Interface mutations in a minibinder designed against a bacterial NlpC/P60 domain-containing protein

The binder covered a surface of the bacterial NlpC/P60 domain-containing protein that was formed mostly by loops. This surface included a hydrophobic patch, a pair of arginines and several stretches of accessible backbone. The 75-residue minibinder met it with two helices and the loop that followed them. All structures and binding effects described here were inferred by computation, not observed in experiments.

Target sequence: MSFAVVVSDIAPLYTKPEPLCELADEALYGMAVEVLAREGMYCRVRTHYRYEGWTPARCLLEDGALAAQWQSVPKLVVQKPYIDVLNEPKVQGGCLQSMPRGAFLCPEGGPDENQWQPVRLADGRLGYTKATYLAQPAPAWESVGEDELRQRLCGAALSYLGAQYRWGGKTPLGIDCSGLVSMAYLLNGVIIYRDAAIKPRFALHEISFEAAKPGDLLFFPGHVAMYLGEGRFVHSTGHTGTEGVILSSLAEEAPDYRVDLKESMTAVASIFGAPQ

Starting binder sequence: MKDLKDMDVYELLAEVDAITEEAYDKSKDKKDKLILEKIYVMLLYVFTWAPYDDIDEEKMEFFRKLYNDVEEKFL

Structure prediction before any mutation:
Amino acid sequence: MSFAVVVSDIAPLYTKPEPLCELADEALYGMAVEVLAREGMYCRVRTHYRYEGWTPARCLLEDGALAAQWQSVPKLVVQKPYIDVLNEPKVQGGCLQSMPRGAFLCPEGGPDENQWQPVRLADGRLGYTKATYLAQPAPAWESVGEDELRQRLCGAALSYLGAQYRWGGKTPLGIDCSGLVSMAYLLNGVIIYRDAAIKPRFALHEISFEAAKPGDLLFFPGHVAMYLGEGRFVHSTGHTGTEGVILSSLAEEAPDYRVDLKESMTAVASIFGAPQ
Amino acid sequence: MKDLKDMDVYELLAEVDAITEEAYDKSKDKKDKLILEKIYVMLLYVFTWAPYDDIDEEKMEFFRKLYNDVEEKFL
């Protein structure tokens, strides 16, 4: 059994090993993936959140020794929308690699007095980025108070406001409905299913709408949103005229009221509390 | 299947994940499903963020025991 590490800023996961086919997901720099098959210039991969797709082989580092070394050490997580890793610890440095929020990097010692953090890229190159662009991996979510985690989930989702809708997207450059909520959860240490569905074995369970609190998820046919409380929610939507990551409302009097979503809601789900 | 003691970190975590998923899907008891869900969620966290160097032999033995416990107690 072998795995590879994503070495592009974004590795597209397509539904087929073909050009111009549907995007299902995106894997981000530094993610480890299991290589299941190869067809032409594509590899079929399975992500650590158990999602499969075809990605261009050039997006992967398949060198077993380097990949094992990368997986041997702790990572930092990119928190800014998009960052550069430079060859020198100054803003004029040459760009070695760029990557979006949610990407992983290996620290190489601590930051200097100007907050330049040395980092090791997956291919072994040494580079520099600002320490403030990076965060520690989130702790196990059961160790965080419920109210605090709800605020963090909402804050993470809101940090994508203004991004375009992208089918299969997972980054501030473009993100779909389930990409938004799954990334908000992932950045806070919780893995939910990648698509807009409540799946067995993942942490989400159904609750009534009356029990919904900020951070819980609202499900609709083929769509999902994060509840913010008081009838408000954030979502990435392809809805004509209001495309992208925006705020919307279930309240009739609100200027951003979405009667179509209010009338089509199929479920509400939470990671909090007991399922029964 | 390869003997659990002969598996590397990634192989062992993948097998524990697979047997936990199977046990969850087959279980009809609500309390058992809650336990199995907690195990699966923990595995997703470990599989996502835990560096291999933090998974020493003591932790490898924990995961081997977990595999056997899931098989014996839920299947």
């Amino acid at each position: 059994m072998s795995f590879a590490v994503v070495v592009s800023d974004i590795a597209p996961l397509y539904t087929k090993p073909e050009p111009l086919c549907e995007l299902a997901d995106e894997a981000l720099y530094g993610m480890a993936v299991e290589v299941l098959a190869r067809e032409g210039m594509y590899c079929r991969v399975r992500t650590h959140y158990r999602y499969e797709g075809w990605t261009p082989a050039r997006c992967l580092l398949e060198d077993g020794a380097l990949a094992a070394q990368w997986q041997s050490v702790p990572k930092l997580v990119v928190q800014k929308p998009y960052i550069d890793v430079l060859n020198e610890p100054k803003v004029q440095g040459g760009c070695l690699q760029s990557m979006p929020r949610g990407a992983f990097l290996c620290p190489e010692g601590g930051p200097d007095e100007n907050q330049w953090q040395p980092v090791r890229l997956a291919d072994g190159r040494l580079g520099y980025t600002k320490a403030t662009y990076l965060a520690q991996p989130a702790p196990a979510w059961e160790s965080v108070g419920e109210d605090e985690l709800r605020q963090r989930l909402c804050g993470a989702a809101l940090s994508y406001l203004g991004a375009q809708y992208r089918w299969g997207g997972k980054t501030p450059l473009g993100i779909d409905c389930s990409g938004l909520v799954s990334m908000a959860y992932l950045l806070n240490g919780v893995i939910i299913y990648r698509d807009a569905a409540i799946k067995p074995r993942f942490a989400l369970h159904e609750i009534s709408f009356e029990a919904a609190k900020p951070g819980d998820l609202l499900f609709f046919p083929g769509h999902v949103a994060m509840y913010l409380g008081e009838g408000r929610f954030v979502h990435s939507t392809g809805h004509t005229g209001t495309e992208g990551v925006i705020l919307s409302s279930l309240a009739e009097e609100a200027p951003d009221y979405r009667v179509d979503l209010k009338e089509s809601m199929t479920a509400v789900a939470s990671i909090f509390g007991a399922p029964q | 299947m390869k003997d659990l003691k002969d598996m590397d970190v990634y192989e062992l975590l993948a097998e524990v994940d697979a047997i936990t998923e199977e046990a969850y899907d087959k279980s009809k008891d609500k309390k058992d499903k809650l336990i199995l869900e907690k195990i699966y969620v923990m595995l997703l966290y470990v599989f996502t963020w835990a560096p291999y160097d933090d998974i020493d032999e003591e932790k490898m033995e924990f995961f081997r025991k977990l595999y056997n416990d899931v098989e014996e107690k839920f299947l």

Each variant was made from, and compared with, the parent sequence, meaning the best design up to that point. All mutations were in the binder.

1. Trp49Phe altered a helix 2 residue that lay against the target's hydrophobic patch at Phe104, Pro137, Leu186 and Gly189. After this mutation, the binder was predicted to hold the target far more tightly than the starting sequence did. Phenylalanine kept the same partners, and binder Lys30 gained a hydrogen bond to the backbone of target Gln276. The smaller, wholly nonpolar ring may have fitted the patch more comfortably. This variant became the parent sequence.

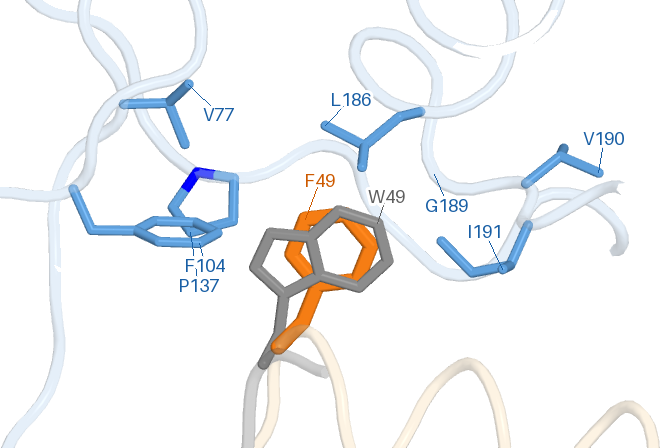
Trp49Phe near target Phe104, Pro137, Leu186 and Gly189, with the old side chain in gray, the new one in orange and target residues in blue. Each close-up shows one of several predicted models, with close polar atoms joined by dashes; the description keeps to bonds found in a majority of the models.

2. Tyr24Glu replaced a helix 1 ring that rested on target Pro200 and Arg201. Predicted binding after the mutation was much weaker. The binder could not be placed reliably on the target, so its new contacts were unknown. A carboxylate was probably a poor substitute for a broad ring lying across proline and arginine, despite the positive charge nearby.

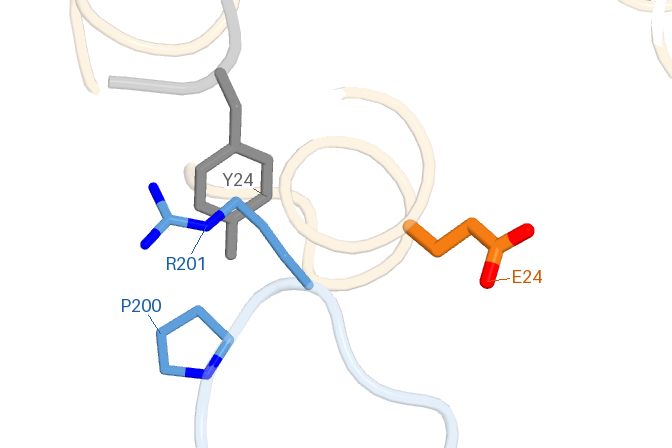
Tyr24Glu beside target Pro200 and Arg201, with the variant laid onto the parent's pose.

3. Phe49Val put a short, branched side chain in place of the ring contacting target Phe104, Pro137, Leu186 and Gly189. The mutation was a large loss for computed binding. No dependable model of the complex emerged. Valine, although hydrophobic, was presumably too short to span the patch, and its lower helix propensity may have added to the cost.

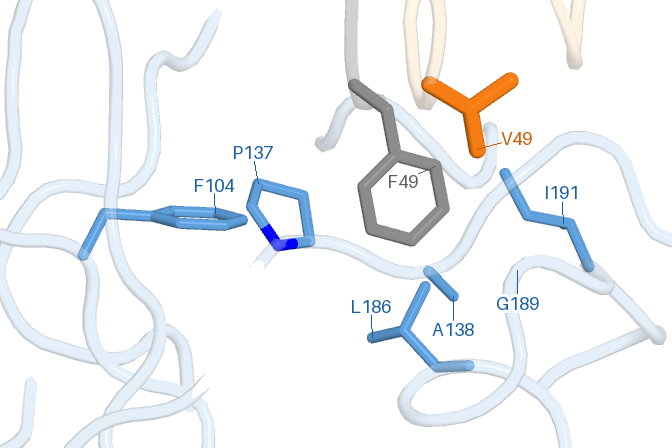
Phe49Val with target Phe104, Pro137, Leu186 and Gly189.

4. Tyr40Ser changed a helix 2 residue that hydrogen-bonded to target Arg50 and leaned against both Arg50 and Arg201. Owing to the mutation, the modelled complex strengthened. Serine touched and hydrogen-bonded to target Arg201, while its backbone bonded to Arg50. Target Arg201 also exchanged a salt bridge with binder Asp25 for one with Asp17, and binder Leu44 reached target Tyr49. The small side chain may have given the arginine room to settle. The variant became the parent sequence.

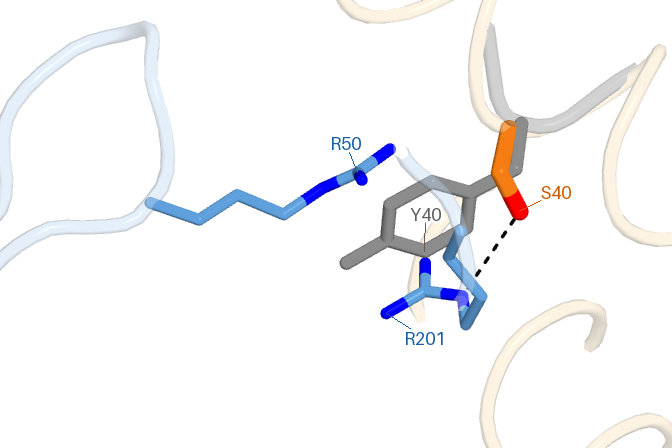
Tyr40Ser beside target Arg50 and Arg201.

5. Asp53Thr altered a binder loop residue that touched target Ser72 and shared a main-chain hydrogen bond with it. When evaluated, the mutation hurt predicted binding. Threonine kept both interactions and added a hydrogen bond to the backbone of the same serine, so the contacts did not explain the decline.

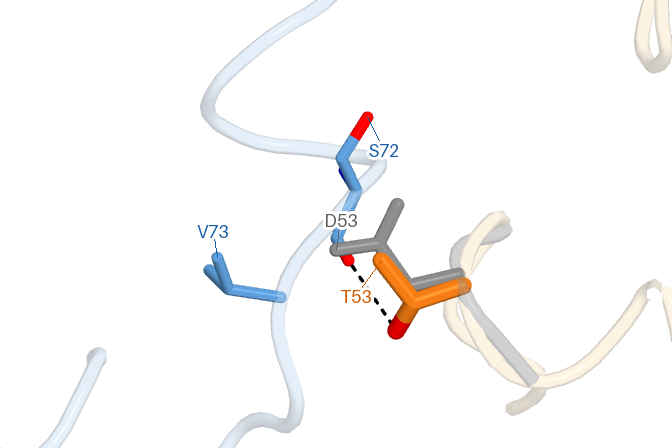
Asp53Thr next to target Ser72 and Val73.

6. Glu37Tyr replaced a helix 2 residue that contacted target Arg201 and hydrogen-bonded to its backbone. For the binder carrying it, the computed association was on par with that of the parent sequence. Tyrosine instead lay against target Ala203 and bonded to the backbone of Leu204, apparently an even trade. The mutation was not carried forward.

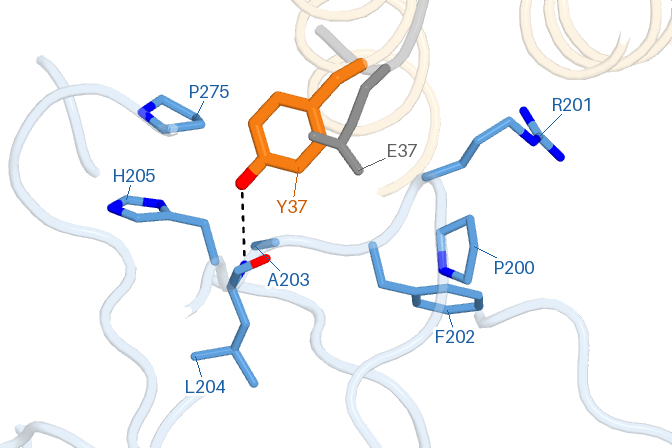
Glu37Tyr near target Arg201, Ala203 and Leu204.

7. Asp53Tyr placed an aromatic ring at the loop position that paired with the backbone of target Ser72. After this mutation, the binder was expected to hold the target far more loosely than the parent sequence did. Tyrosine left Ser72 for a hydrogen bond to target Glu142, and the binder shifted. Although new contacts formed, binder Tyr10 and Tyr45 lost hydrogen bonds to target Glu34 and Ala138, respectively, and binder Leu34 left target Pro275. The ring probably did not fit the original loop arrangement.

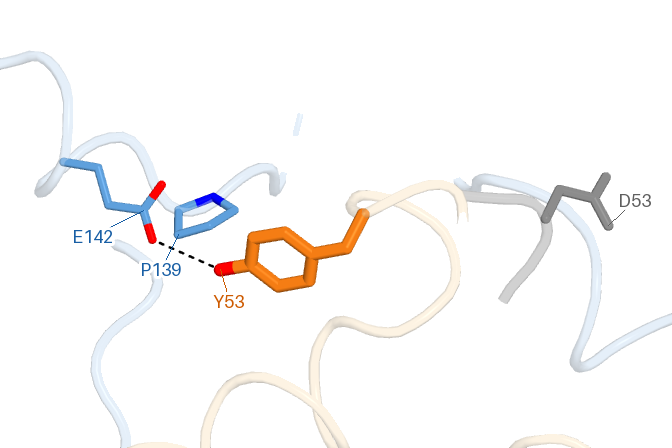
Asp53Tyr near target Pro139 and Glu142, with the parent binder laid onto the variant's pose.

8. Ala14Lys + Glu37Thr changed a helix 1 alanine with no stable target contact, along with the glutamate that bonded to the backbone of target Arg201. Predicted binding after the two mutations was stronger. Lysine formed a salt bridge with target Glu34, though it also lay near the like-charged target Arg46, and threonine touched Arg201 without the hydrogen bond. Binder Tyr10 lost its bond to target Glu34, and binder Leu44 left target Tyr49. The salt bridge may have contributed, but neither mutation was tested alone. Both entered the parent sequence.

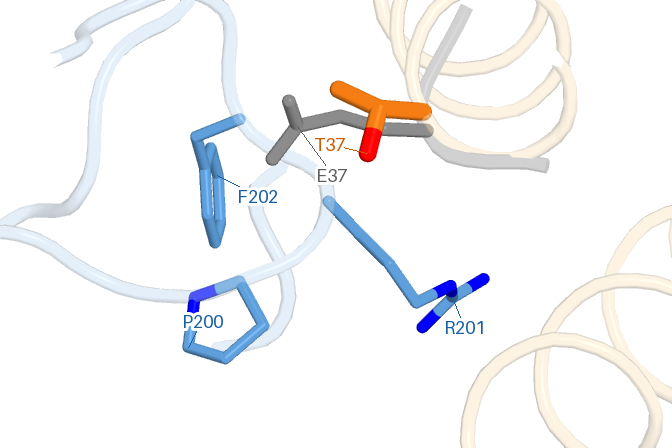
Glu37Thr beside target Pro200, Arg201 and Phe202.

9. Ser40Phe + Asp53Leu replaced the serine bonded to target Arg201 and the aspartate paired with target Ser72. The combination was a large loss for modelled binding. Phenylalanine lay against target Arg50 and Arg201, and the latter's salt bridge moved from binder Asp17 back to Asp25. Leucine found no lasting partner, and binder Pro51 slipped from target Val73 and Pro74 to Gln71. Crowding of the arginine and displacement of the loop were both plausible causes and could not be separated.

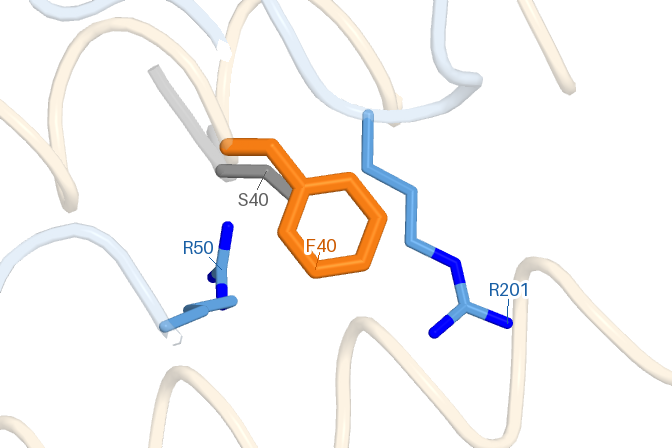
Ser40Phe with target Arg50 and Arg201.

10. Ala50Lys lengthened a binder loop residue that only grazed target Gln71. With this mutation, the complex was predicted to remain about as stable as before. Lysine likewise made little contact, although binder Lys30 now rested against target Gln276 and binder Tyr52 against target Ser72. The side chain probably faced mostly solvent, and the parent sequence was retained.

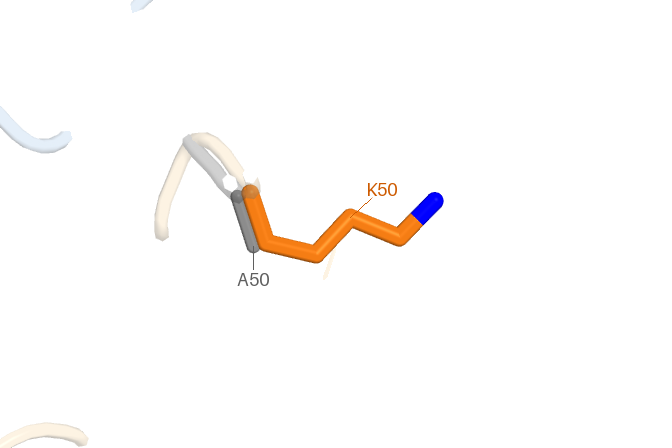
Ala50Lys, with no target residue close enough to be drawn.

11. Pro51Asn replaced a loop proline that sat against target Val73 and Pro74. On evaluation, the mutation neither helped nor hurt computed binding appreciably. Asparagine touched Val73 and hydrogen-bonded to its backbone, but the Pro74 contact disappeared, as did the main-chain bond between binder Asp53 and target Ser72. Gains and losses seemed to cancel, and proline was kept.

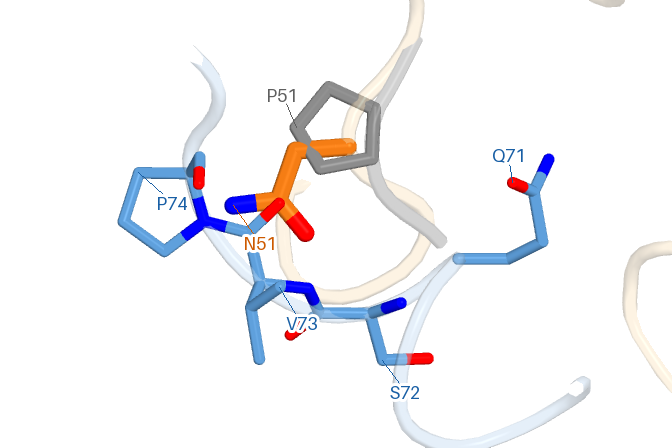
Pro51Asn alongside target Gln71, Ser72, Val73 and Pro74.

12. Phe47Met altered a helix 2 residue that contacted target His48 and hydrogen-bonded to it through the binder backbone. For this variant, the predicted association roughly matched that of the parent sequence. Methionine only brushed the histidine, suggesting that the original contact contributed little. The mutation was not adopted.

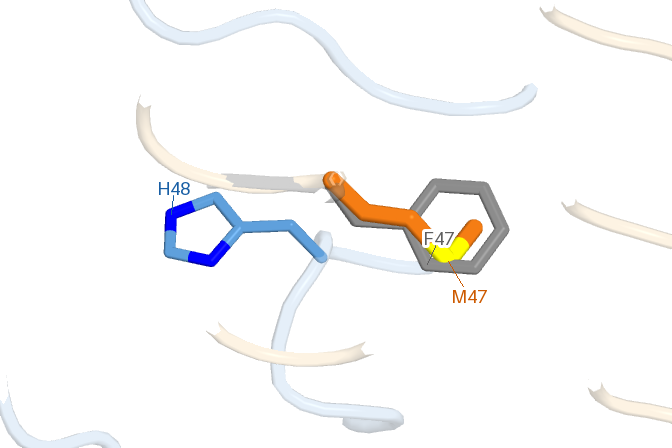
Phe47Met next to target His48.

13. Tyr24Glu + Phe49Tyr changed both the ring on target Pro200 and Arg201 and the ring on the hydrophobic patch. After these mutations, the modelled binder held the target more loosely than the parent sequence did. Glutamate scarcely reached Pro200 and Arg201. The new tyrosine stayed against target Phe104 and Pro137 and bonded to the backbone of Leu186, but lost Gly189. Because Tyr24Glu alone had been very damaging in an earlier parent, it could have accounted for the decline, leaving the effect of Phe49Tyr unresolved.

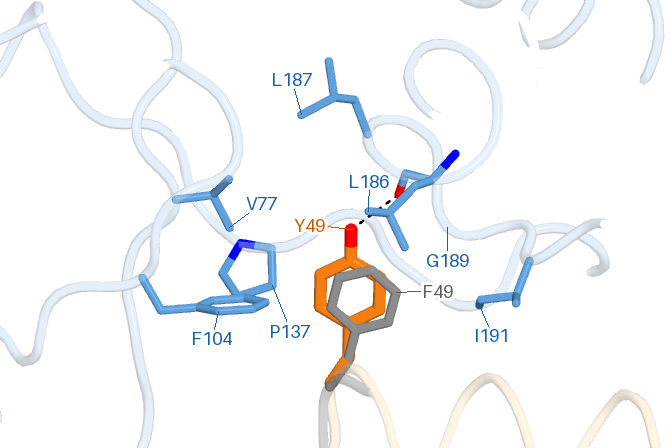
Phe49Tyr among target Phe104, Pro137, Leu186 and Gly189.

14. Glu21Trp replaced a helix 1 glutamate that lay along target Arg201 and formed a salt bridge with it. Computed binding after the mutation was weaker. Tryptophan still touched the arginine but could not pair with its charge, which suggested that the salt bridge was worth more here than added bulk.

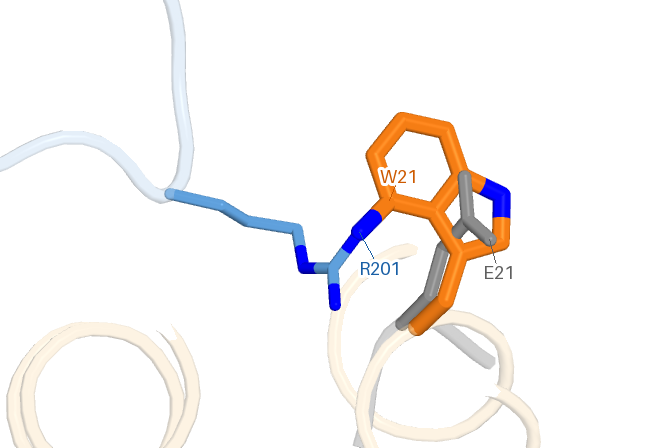
Glu21Trp beside target Arg201.

15. Tyr45Met changed a helix 2 residue that hydrogen-bonded to the backbone of target Ala138 and Ala140 and rested on Pro139, Ala140 and Gly189. The mutation was a loss for predicted binding. Methionine made only marginal contact with Ala140 and Gly189, and binder Phe49 lost touch with target Phe104, although binder Leu44 regained target Tyr49. A flexible side chain without a hydroxyl probably could not secure this target loop.

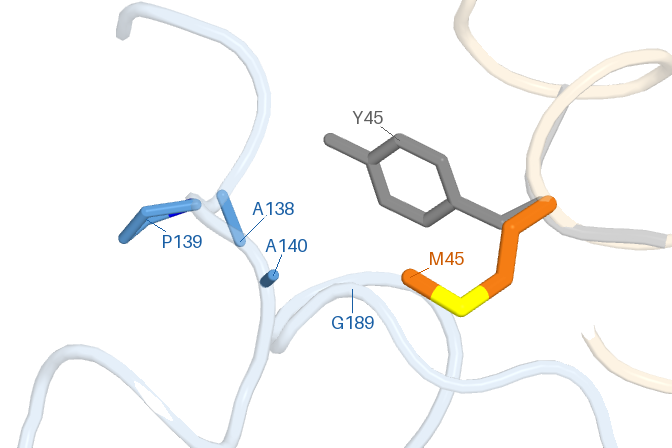
Tyr45Met with target Ala138, Pro139, Ala140 and Gly189.

16. Phe49Leu substituted an aliphatic side chain for the ring spanning target Phe104, Pro137, Leu186 and Gly189. Owing to the mutation, the modelled complex weakened. Leucine retained Phe104 and Gly189 but no longer reached Pro137 or Leu186. Partial coverage of the patch would explain a penalty milder than the one valine had incurred.

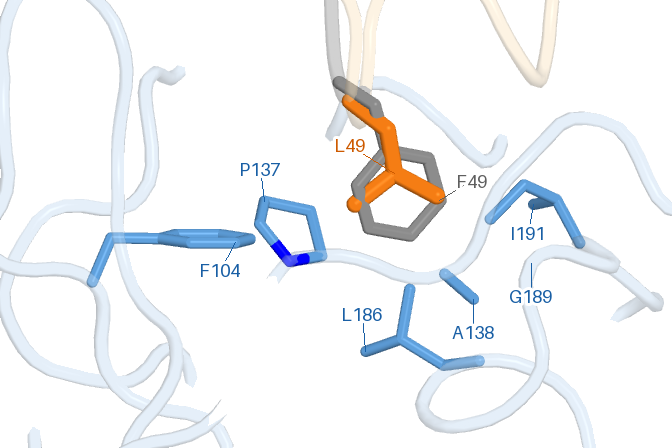
Phe49Leu near target Phe104, Pro137, Leu186 and Gly189.

17. Tyr52Phe removed the hydroxyl from a loop residue that touched target Gln71 and shared a main-chain hydrogen bond with it. When evaluated, the mutation neither clearly helped nor hurt predicted binding. Phenylalanine preserved both interactions and also met target Phe3, so the hydroxyl appeared dispensable. The parent sequence was unchanged.

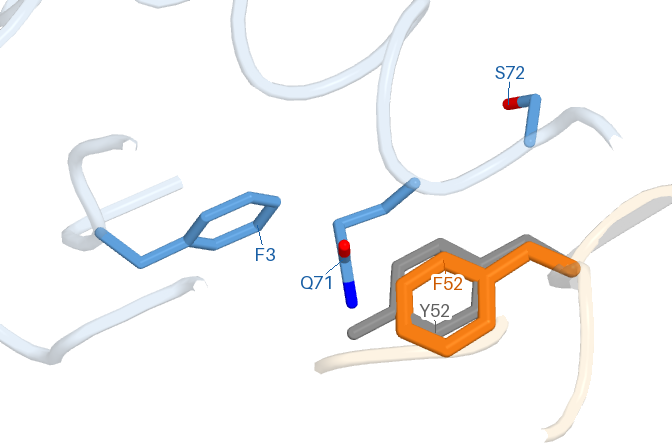
Tyr52Phe beside target Phe3, Gln71 and Ser72.

The best design overall was variant 8, which carried Ala14Lys + Glu37Thr + Tyr40Ser + Trp49Phe relative to the starting sequence. It was predicted to bind far more strongly than that sequence, and its interface was modelled with confidence.

Final binder sequence: MKDLKDMDVYELLKEVDAITEEAYDKSKDKKDKLILTKISVMLLYVFTFAPYDDIDEEKMEFFRKLYNDVEEKFL

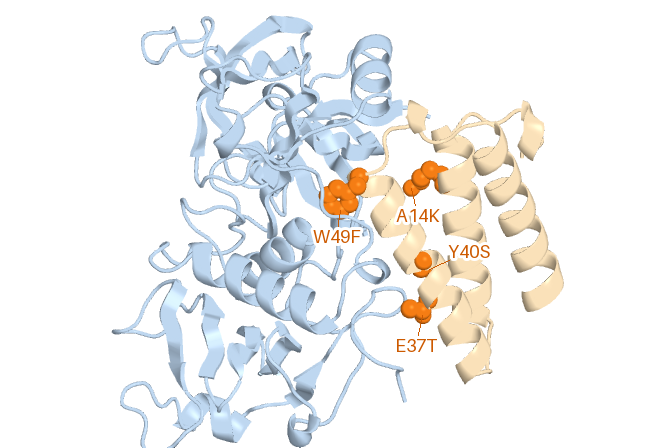
The whole final complex, with the target in pale blue, the binder in pale orange and the side chains that differ from the start as orange spheres.

Taken together, the predictions favored an interface carried by aromatic residues at binder positions 49, 45 and 24. Phenylalanine at 49 suited the target's hydrophobic patch better than the larger tryptophan or the smaller leucine and valine. Tyrosine at 45 offered both a ring and hydrogen bonds to the target loop from Ala138 to Ala140, and tyrosine at 24 covered target Pro200 and Arg201. Binder Val41, Leu44 and Thr48 also made nonpolar contacts but were not varied.

Around target Arg50 and Arg201, the predictions favored an acidic residue at binder position 21 and a small polar one at 40, with binder Asp17 bridging to both arginines. Lysine at 14, facing target Glu34, and threonine at 37 were favored as a pair. In the binder loop, which paired with the backbone of target Gln71 and Ser72, aspartate was preferred at 53, as every variant that replaced it fared worse. Binder positions 37, 47, 50, 51 and 52 tolerated the single substitutions tried. The predictions argued against removing the rings at 24, 45 or 49, giving up the charge at 21, and placing bulky side chains at 40 or 53.